The nanobody in this run covered a patch of a bacterial HicB family protein where a helix lies beside a short strand. The helix offered aromatic side chains flanked by charged ones, and the strand offered backbone groups for hydrogen bonding.

The target sequence: MMRYRGYEARVEPDPRAGILHGEVVGIRDVITFQAESADQIEQAFHDSVDYYLGFCRRRGEHPETPGQ

The starting nanobody (VHH): QVQLVESGGGSVQAGGSLRLSCAASGNLSSFYAMGWFRQGPGKEREGVASILIGSGSQYYTDSVKGRFTISQDNAKNTIYLQMNSLKPEDTAMYFCAGDSLSRRGSYLGEDADYWGRGTQVTVSS

Co-folded model of the target and the binder:
Amino acid sequence: MMRYRGYEARVEPDPRAGILHGEVVGIRDVITFQAESADQIEQAFHDSVDYYLGFCRRRGEHPETPGQ
Amino acid sequence: QVQLVESGGGSVQAGGSLRLSCAASGNLSSFYAMGWFRQGPGKEREGVASILIGSGSQYYTDSVKGRFTISQDNAKNTIYLQMNSLKPEDTAMYFCAGDSLSRRGSYLGEDADYWGRGTQVTVSS
Repeated sequence: MMRYRGYEARVEPDPRAGILHGEVVGIRDVITFQAESADQIEQAFHDSVDYYLGFCRRRGEHPETPGQ
Repeated sequence: QVQLVESGGGSVQAGGSLRLSCAASGNLSSFYAMGWFRQGPGKEREGVASILIGSGSQYYTDSVKGRFTISQDNAKNTIYLQMNSLKPEDTAMYFCAGDSLSRRGSYLGEDADYWGRGTQVTVSS
């Protein structure tokens, strides 16, 4: 399980497609991401969380944070 | 120079559906983020949905969650906005916007690198 800025993500490989799928867990919002390698999936996770927080902030919406 | 062209707008009764398209004149892979904004009568333009082109991550404003879906088709260099369960409050001019890869770490906003001319959506009760 990856962790970043208080968020956690689960990653599942899809060997047939040659990609990794990730999903942020512990929140109602759906935040998913994909990449082709372990290095790239970690960066995709970080980008997805950073963008989520900025997207919520710009619109005056409170981002969900999982209990940690 | 990249051009963004929206299509698919129109008039529909409340509860109906529309699919908007935004065709880019270049490869979608040159974008960090793309998305949809809308401006209703007497209102400021607001973000509706965004997609990170590389990772496919999707983001929605609360008022459209569960009703609208953003997607991309890299082969056609196009993003879409599927709008279901439309309400009169969704009536607006809808704009496509995009940020180049050099904007990584930024958020799609009014200062976006590229803007389309807009397509009108009108939802009647």

At the start, all three binder CDR loops met at Tyr51 on the target helix, and CDR2 also reached the strand, Thr32 to Gln34. Numbering is sequential along each chain, with no antibody scheme. A script chose the mutations, and each round was compared with the best design so far, called the working design. All structures and binding outcomes here were predicted by a model, not measured.

## Round 1: Y59G

Binder Tyr59, in CDR2, lay against target Ser48, Tyr51, Tyr52 and Phe55 and hydrogen-bonded to the Ser48 backbone. Replacing it with glycine was predicted to be severely damaging. The nanobody could no longer be placed reliably, probably because the ring had anchored it to this aromatic patch.

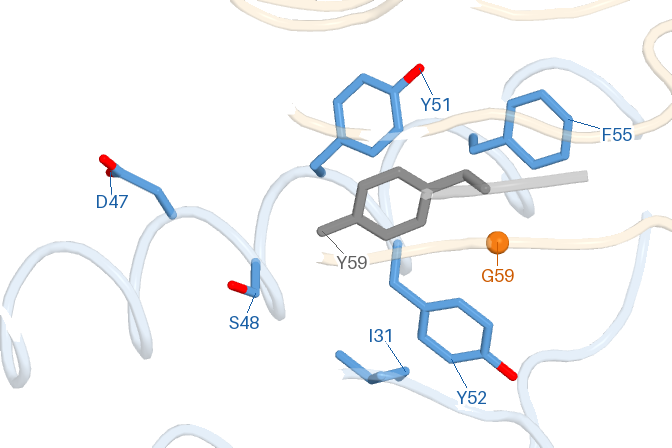
Y59G near target Ser48, Tyr51, Tyr52 and Phe55, with the old side chain in gray, the new residue in orange and target residues in blue. Each close-up shows one of several predicted models, with close polar atoms joined by dashes; the text counts only contacts that most of the models share.

## Round 2: G54L

Gly54 in the binder's CDR2 only grazed target Gln34. Leucine came out ahead in the prediction and joined the working design. It made the same glancing contact, which left the gain unexplained.

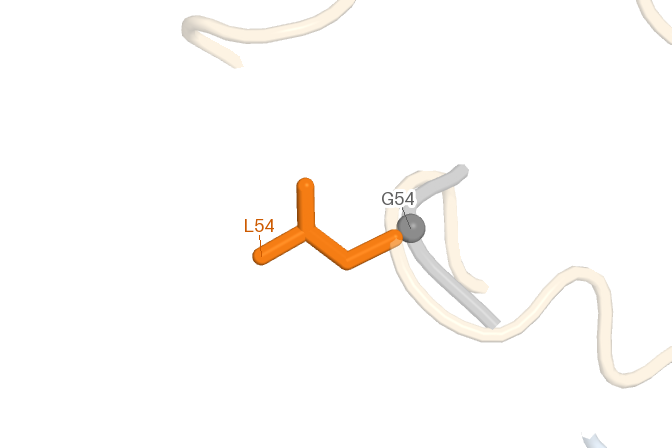
G54L, with no target residue close enough to draw.

## Round 3: L108M

In CDR3, binder Leu108 hydrogen-bonded through its backbone to target Tyr51. Methionine underperformed by a wide margin in silico, leaving no dependable binding pose. Either residue can make that bond, so the contacts offered no clear cause.

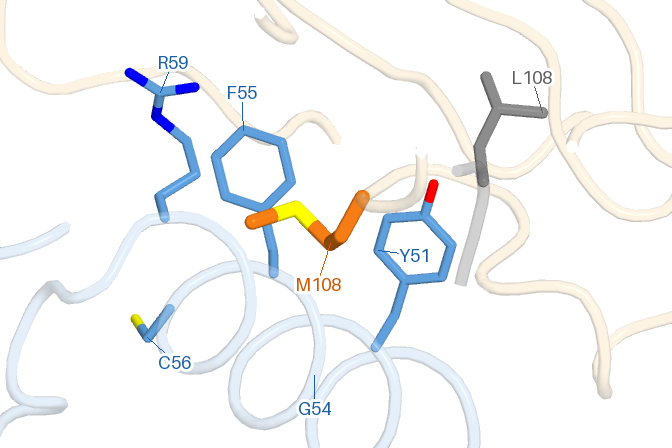
L108M laid onto the earlier pose, near target Tyr51, Gly54 and Phe55.

## Round 4: G56R

Binder Gly56, in CDR2, had no consistent contact with the target. Arginine there was computed to be favorable and was kept. It rested against target Gln34, suggesting that a long side chain usefully extended the interface over the strand.

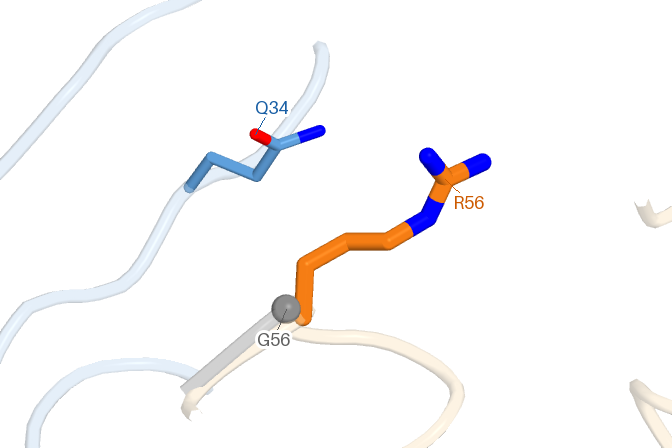
G56R beside target Gln34.

## Round 5: S50R and L54Y

Two binder CDR2 residues changed together. Ser50, which touched and hydrogen-bonded to target Tyr51, became arginine, and Leu54, which brushed target Gln34, became tyrosine. The pair came out far behind in the prediction, with no settled pose. A charge beside the aromatic patch may have been costly, but neither mutation was tested alone.

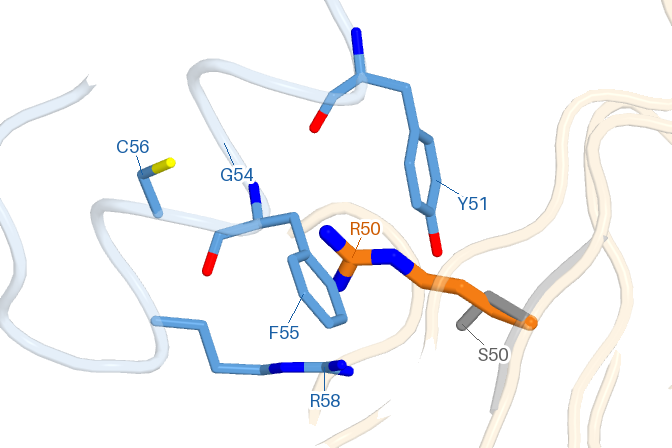
S50R laid onto the earlier pose, near target Tyr51, Phe55 and Arg58.

## Round 6: R104G

Binder Arg104, in CDR3, formed a salt bridge with Asp47 on the target helix. The change to glycine was computed to be strongly unfavorable. The position lost steady contact with the target, and the missing charge pair was the likely cause.

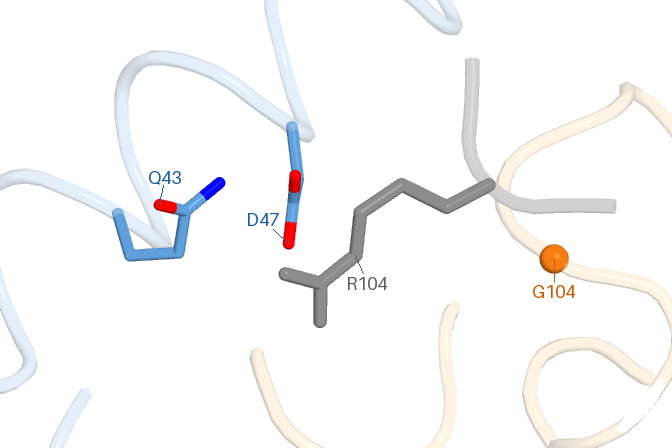
R104G near target Gln43 and Asp47.

## Round 7: L108F

Binder Leu108, with its backbone bond to target Tyr51, was next changed to phenylalanine. This was predicted to be highly damaging. The ring lay against target Tyr51 and Gly54, and the nanobody shifted. Despite some new contacts elsewhere, binder Ser50 lost its hydrogen bond to target Tyr51, and binder Ser55 lost its hold on target Phe33 and Gln34. The bulky ring may have levered CDR2 out of position.

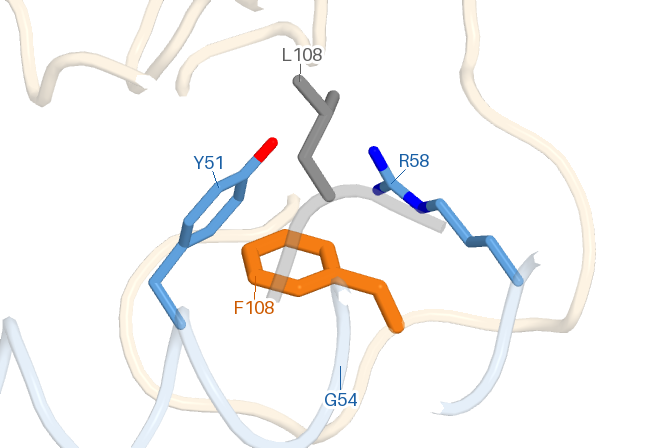
L108F near target Tyr51, Gly54 and Arg58, with the old binder laid onto the new pose.

## Round 8: S106D

Binder Ser106, in CDR3, made only faint contact with target Tyr51. Aspartate was predicted to be tolerated, with no clear gain or loss, so the working design kept serine. The contact stayed faint, consistent with a position at the rim of the interface.

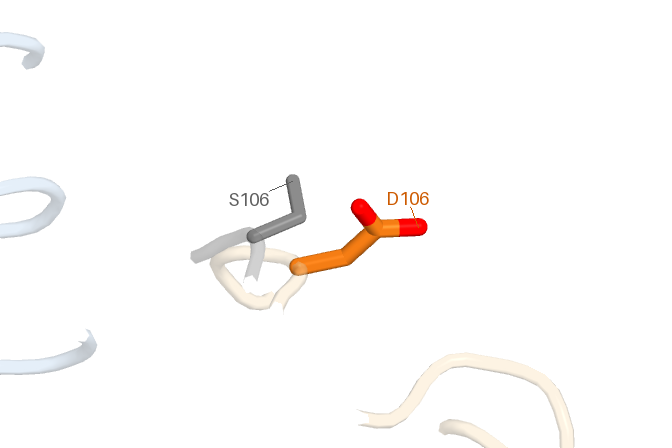
S106D, with no target residue near enough to show.

## Round 9: G105Y

Neighboring binder Gly105 had no lasting target contact. Tyrosine underperformed in silico. It skimmed target Gln43 and Asp47, while binder Ser50 lost its hydrogen bond to target Tyr51, so the ring may have disturbed the fit for little return.

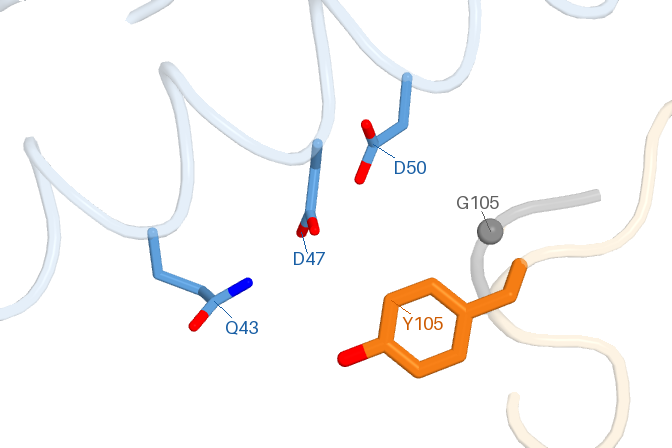
G105Y near target Gln43, Asp47 and Asp50.

## Round 10: L52F

Binder Leu52, in CDR2, nestled against Asp47 and Tyr51, a turn apart on the target helix. Phenylalanine came out far behind in the prediction. No reliable pose emerged, perhaps because a larger, flat ring did not suit that space.

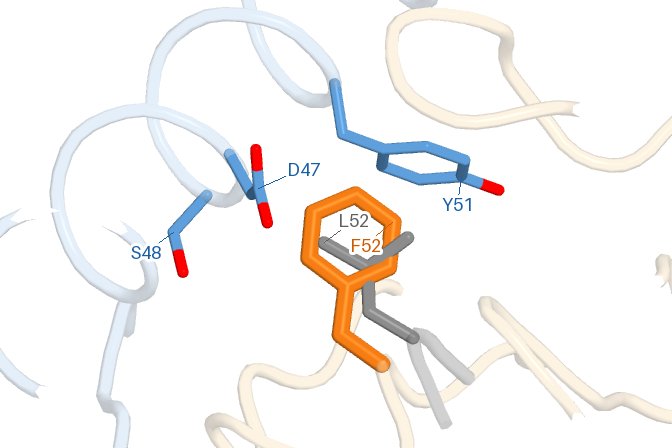
L52F near target Asp47, Ser48 and Tyr51.

## Round 11: S55L

Binder Ser55, in CDR2, touched target Phe33 and Ala44 and shared a backbone-to-backbone hydrogen bond with target Gln34. Leucine was computed to be very unfavorable. The nanobody's placement became uncertain, plausibly because the side chain crowded a spot where the backbones came close.

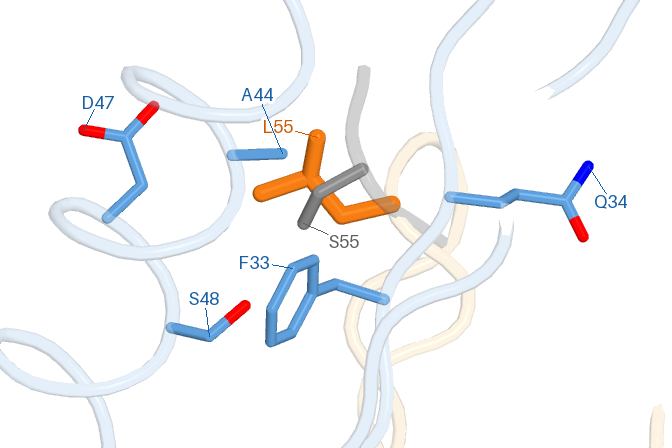
S55L near target Phe33, Gln34 and Ala44.

## Round 12: S106D and L108M

Two earlier CDR3 mutations were combined, at binder Ser106, which grazed target Tyr51, and binder Leu108, whose backbone bonded to it. Together they outperformed the working design in silico, and both were carried forward.

Their own contacts were unchanged, but binder Arg104 now also pressed against target Asp47, and binder Tyr107 reached target Phe55. Alone, S106D had been neutral and L108M strongly unfavorable, so the gain depended on the combination, perhaps through a subtle resettling of CDR3.

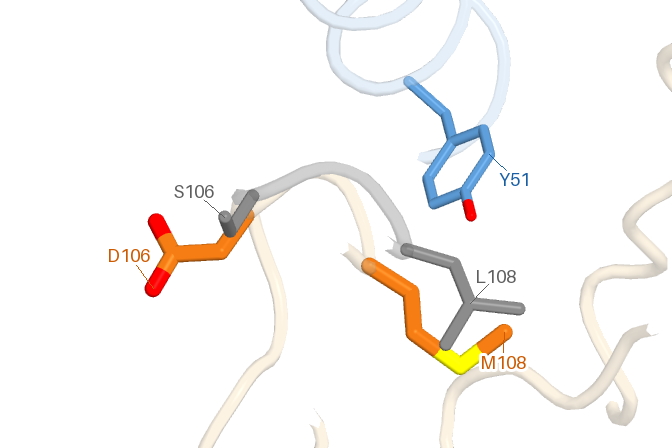
L108M and S106D with target Tyr51.

## Round 13: S55T

Binder Ser55, still against target Phe33 and Ala44 and bonded to Gln34, became threonine. The extra methyl group was predicted to be severely damaging. Local contacts survived, while binder Tyr32 lost its packing against target Asp47 and binder Lys65 gained a salt bridge to target Asp29. These changes did not explain so large a drop, though threonine's branching may have strained the loop.

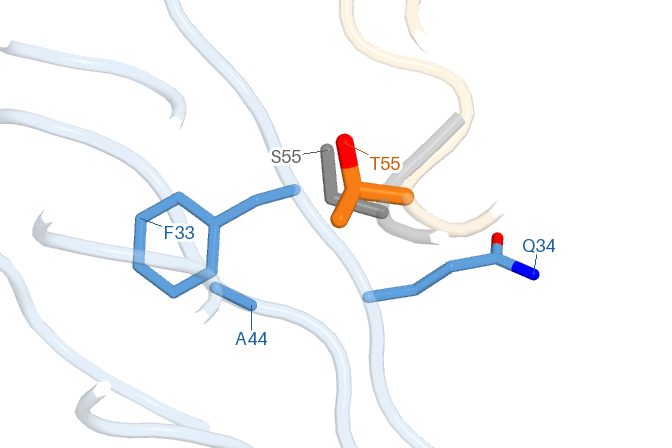
S55T near target Phe33, Gln34 and Ala44.

## Round 14: S50R and Y107R

Arginine replaced both binder Ser50, a hydrogen-bond partner of target Tyr51, and binder Tyr107, a CDR3 residue spanning target Tyr51, Gly54, Phe55 and Arg58. The variant underperformed badly in silico and had no trustworthy pose. Lost aromatic packing or added positive charge near target Arg58 could have been responsible, but the two mutations' effects could not be separated.

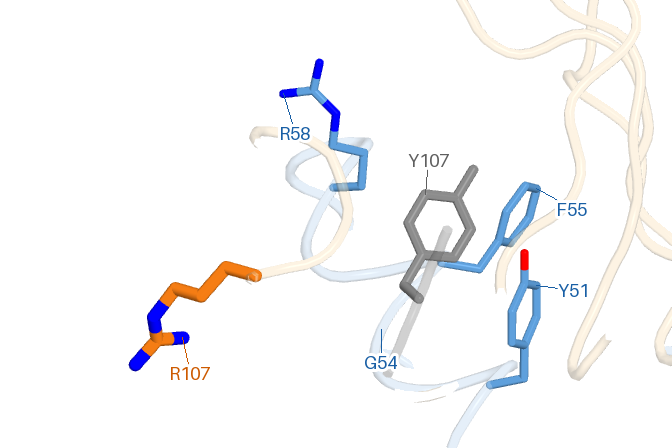
Y107R laid onto the earlier pose, near target Tyr51, Gly54, Phe55 and Arg58.

## Round 15: S50Y

Binder Ser50, touching and hydrogen-bonded to target Tyr51, was changed to tyrosine. This was predicted to be advantageous and entered the working design. The ring lay against target Tyr51 and Phe55, and the residue hydrogen-bonded to the backbone of target Tyr52.

In the binder framework, Glu46 gained a salt bridge and Gly47 a backbone hydrogen bond to target Arg59, while binder Asp62 lost its bridge to that residue. Binder Tyr59 gave up its bond to target Ser48 and its contact with target Tyr51. Fuller coverage of the aromatic patch and the new framework contacts probably outweighed these losses.

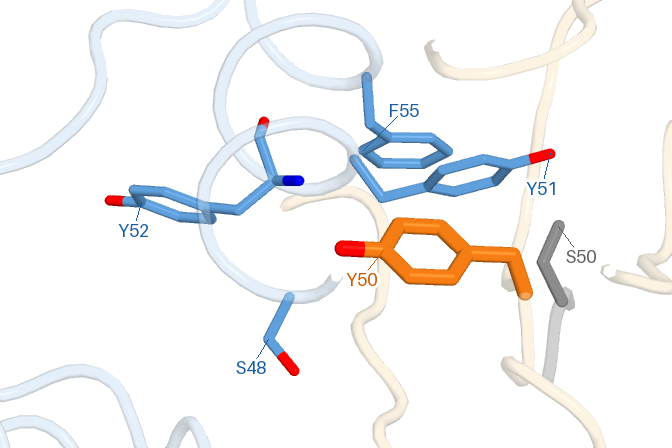
S50Y near target Ser48, Tyr51, Tyr52 and Phe55.

## Round 16: L52V

Binder Leu52, resting on target Asp47 and Tyr51, was shortened to valine. The mutation was computed to be strongly unfavorable and was dropped. Valine still touched Tyr51 but not Asp47, and binder Glu46 and Gly47 lost their contacts with target Arg59. Taken with the phenylalanine result, this suggested that leucine's reach and shape both mattered.

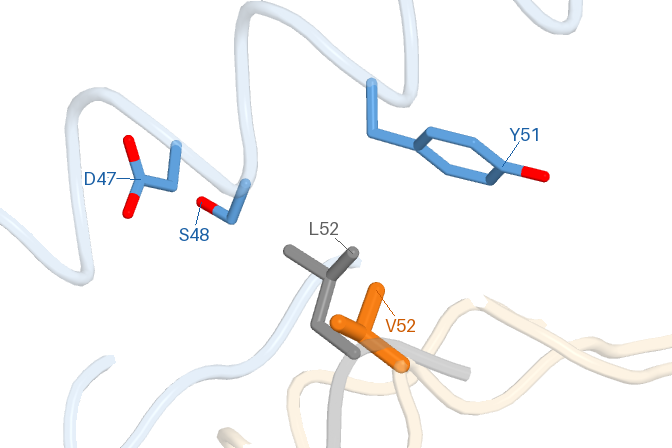
L52V near target Asp47, Ser48 and Tyr51.

## The final design

The best design was the one from round 15, carrying S50Y, G54L, G56R, S106D and L108M. It came out far ahead of the starting nanobody in the prediction, with a confidently modelled interface.

Its sequence: QVQLVESGGGSVQAGGSLRLSCAASGNLSSFYAMGWFRQGPGKEREGVAYILILSRSQYYTDSVKGRFTISQDNAKNTIYLQMNSLKPEDTAMYFCAGDSLSRRGDYMGEDADYWGRGTQVTVSS

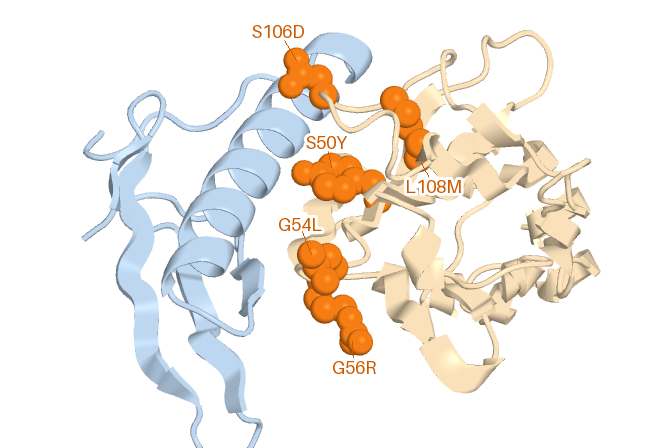
The final complex, with the target in pale blue, the binder in pale orange and side chains that differ from the start as orange spheres.

## What this target wants from a binder

The predictions favored aromatic cover for target Tyr51, Tyr52 and Phe55, supplied by binder tyrosines at 50, 59 and 107, though the last was never changed alone. Target Asp47 was best served by leucine at binder position 52 and a salt bridge from binder Arg104. Along the strand, the preference was for a small serine at binder position 55, bonded backbone to backbone with target Gln34, and a long arginine at 56. Acidic binder residues met the helix's basic end, Glu46 pairing with target Arg59 and Asp111 with target Arg58, but neither was tested.

Binder Leu54 was favored for reasons the contacts did not reveal, and Met108 only alongside Asp106, a reminder that mutations can behave differently in pairs.

On the binder, the predictions argued against stripping Tyr59 or Arg104 to glycine, enlarging Ser55, resizing Leu52, or placing an aromatic ring at 105 or 108. Arginine at 50 was also suspect, although it was only tried with other mutations.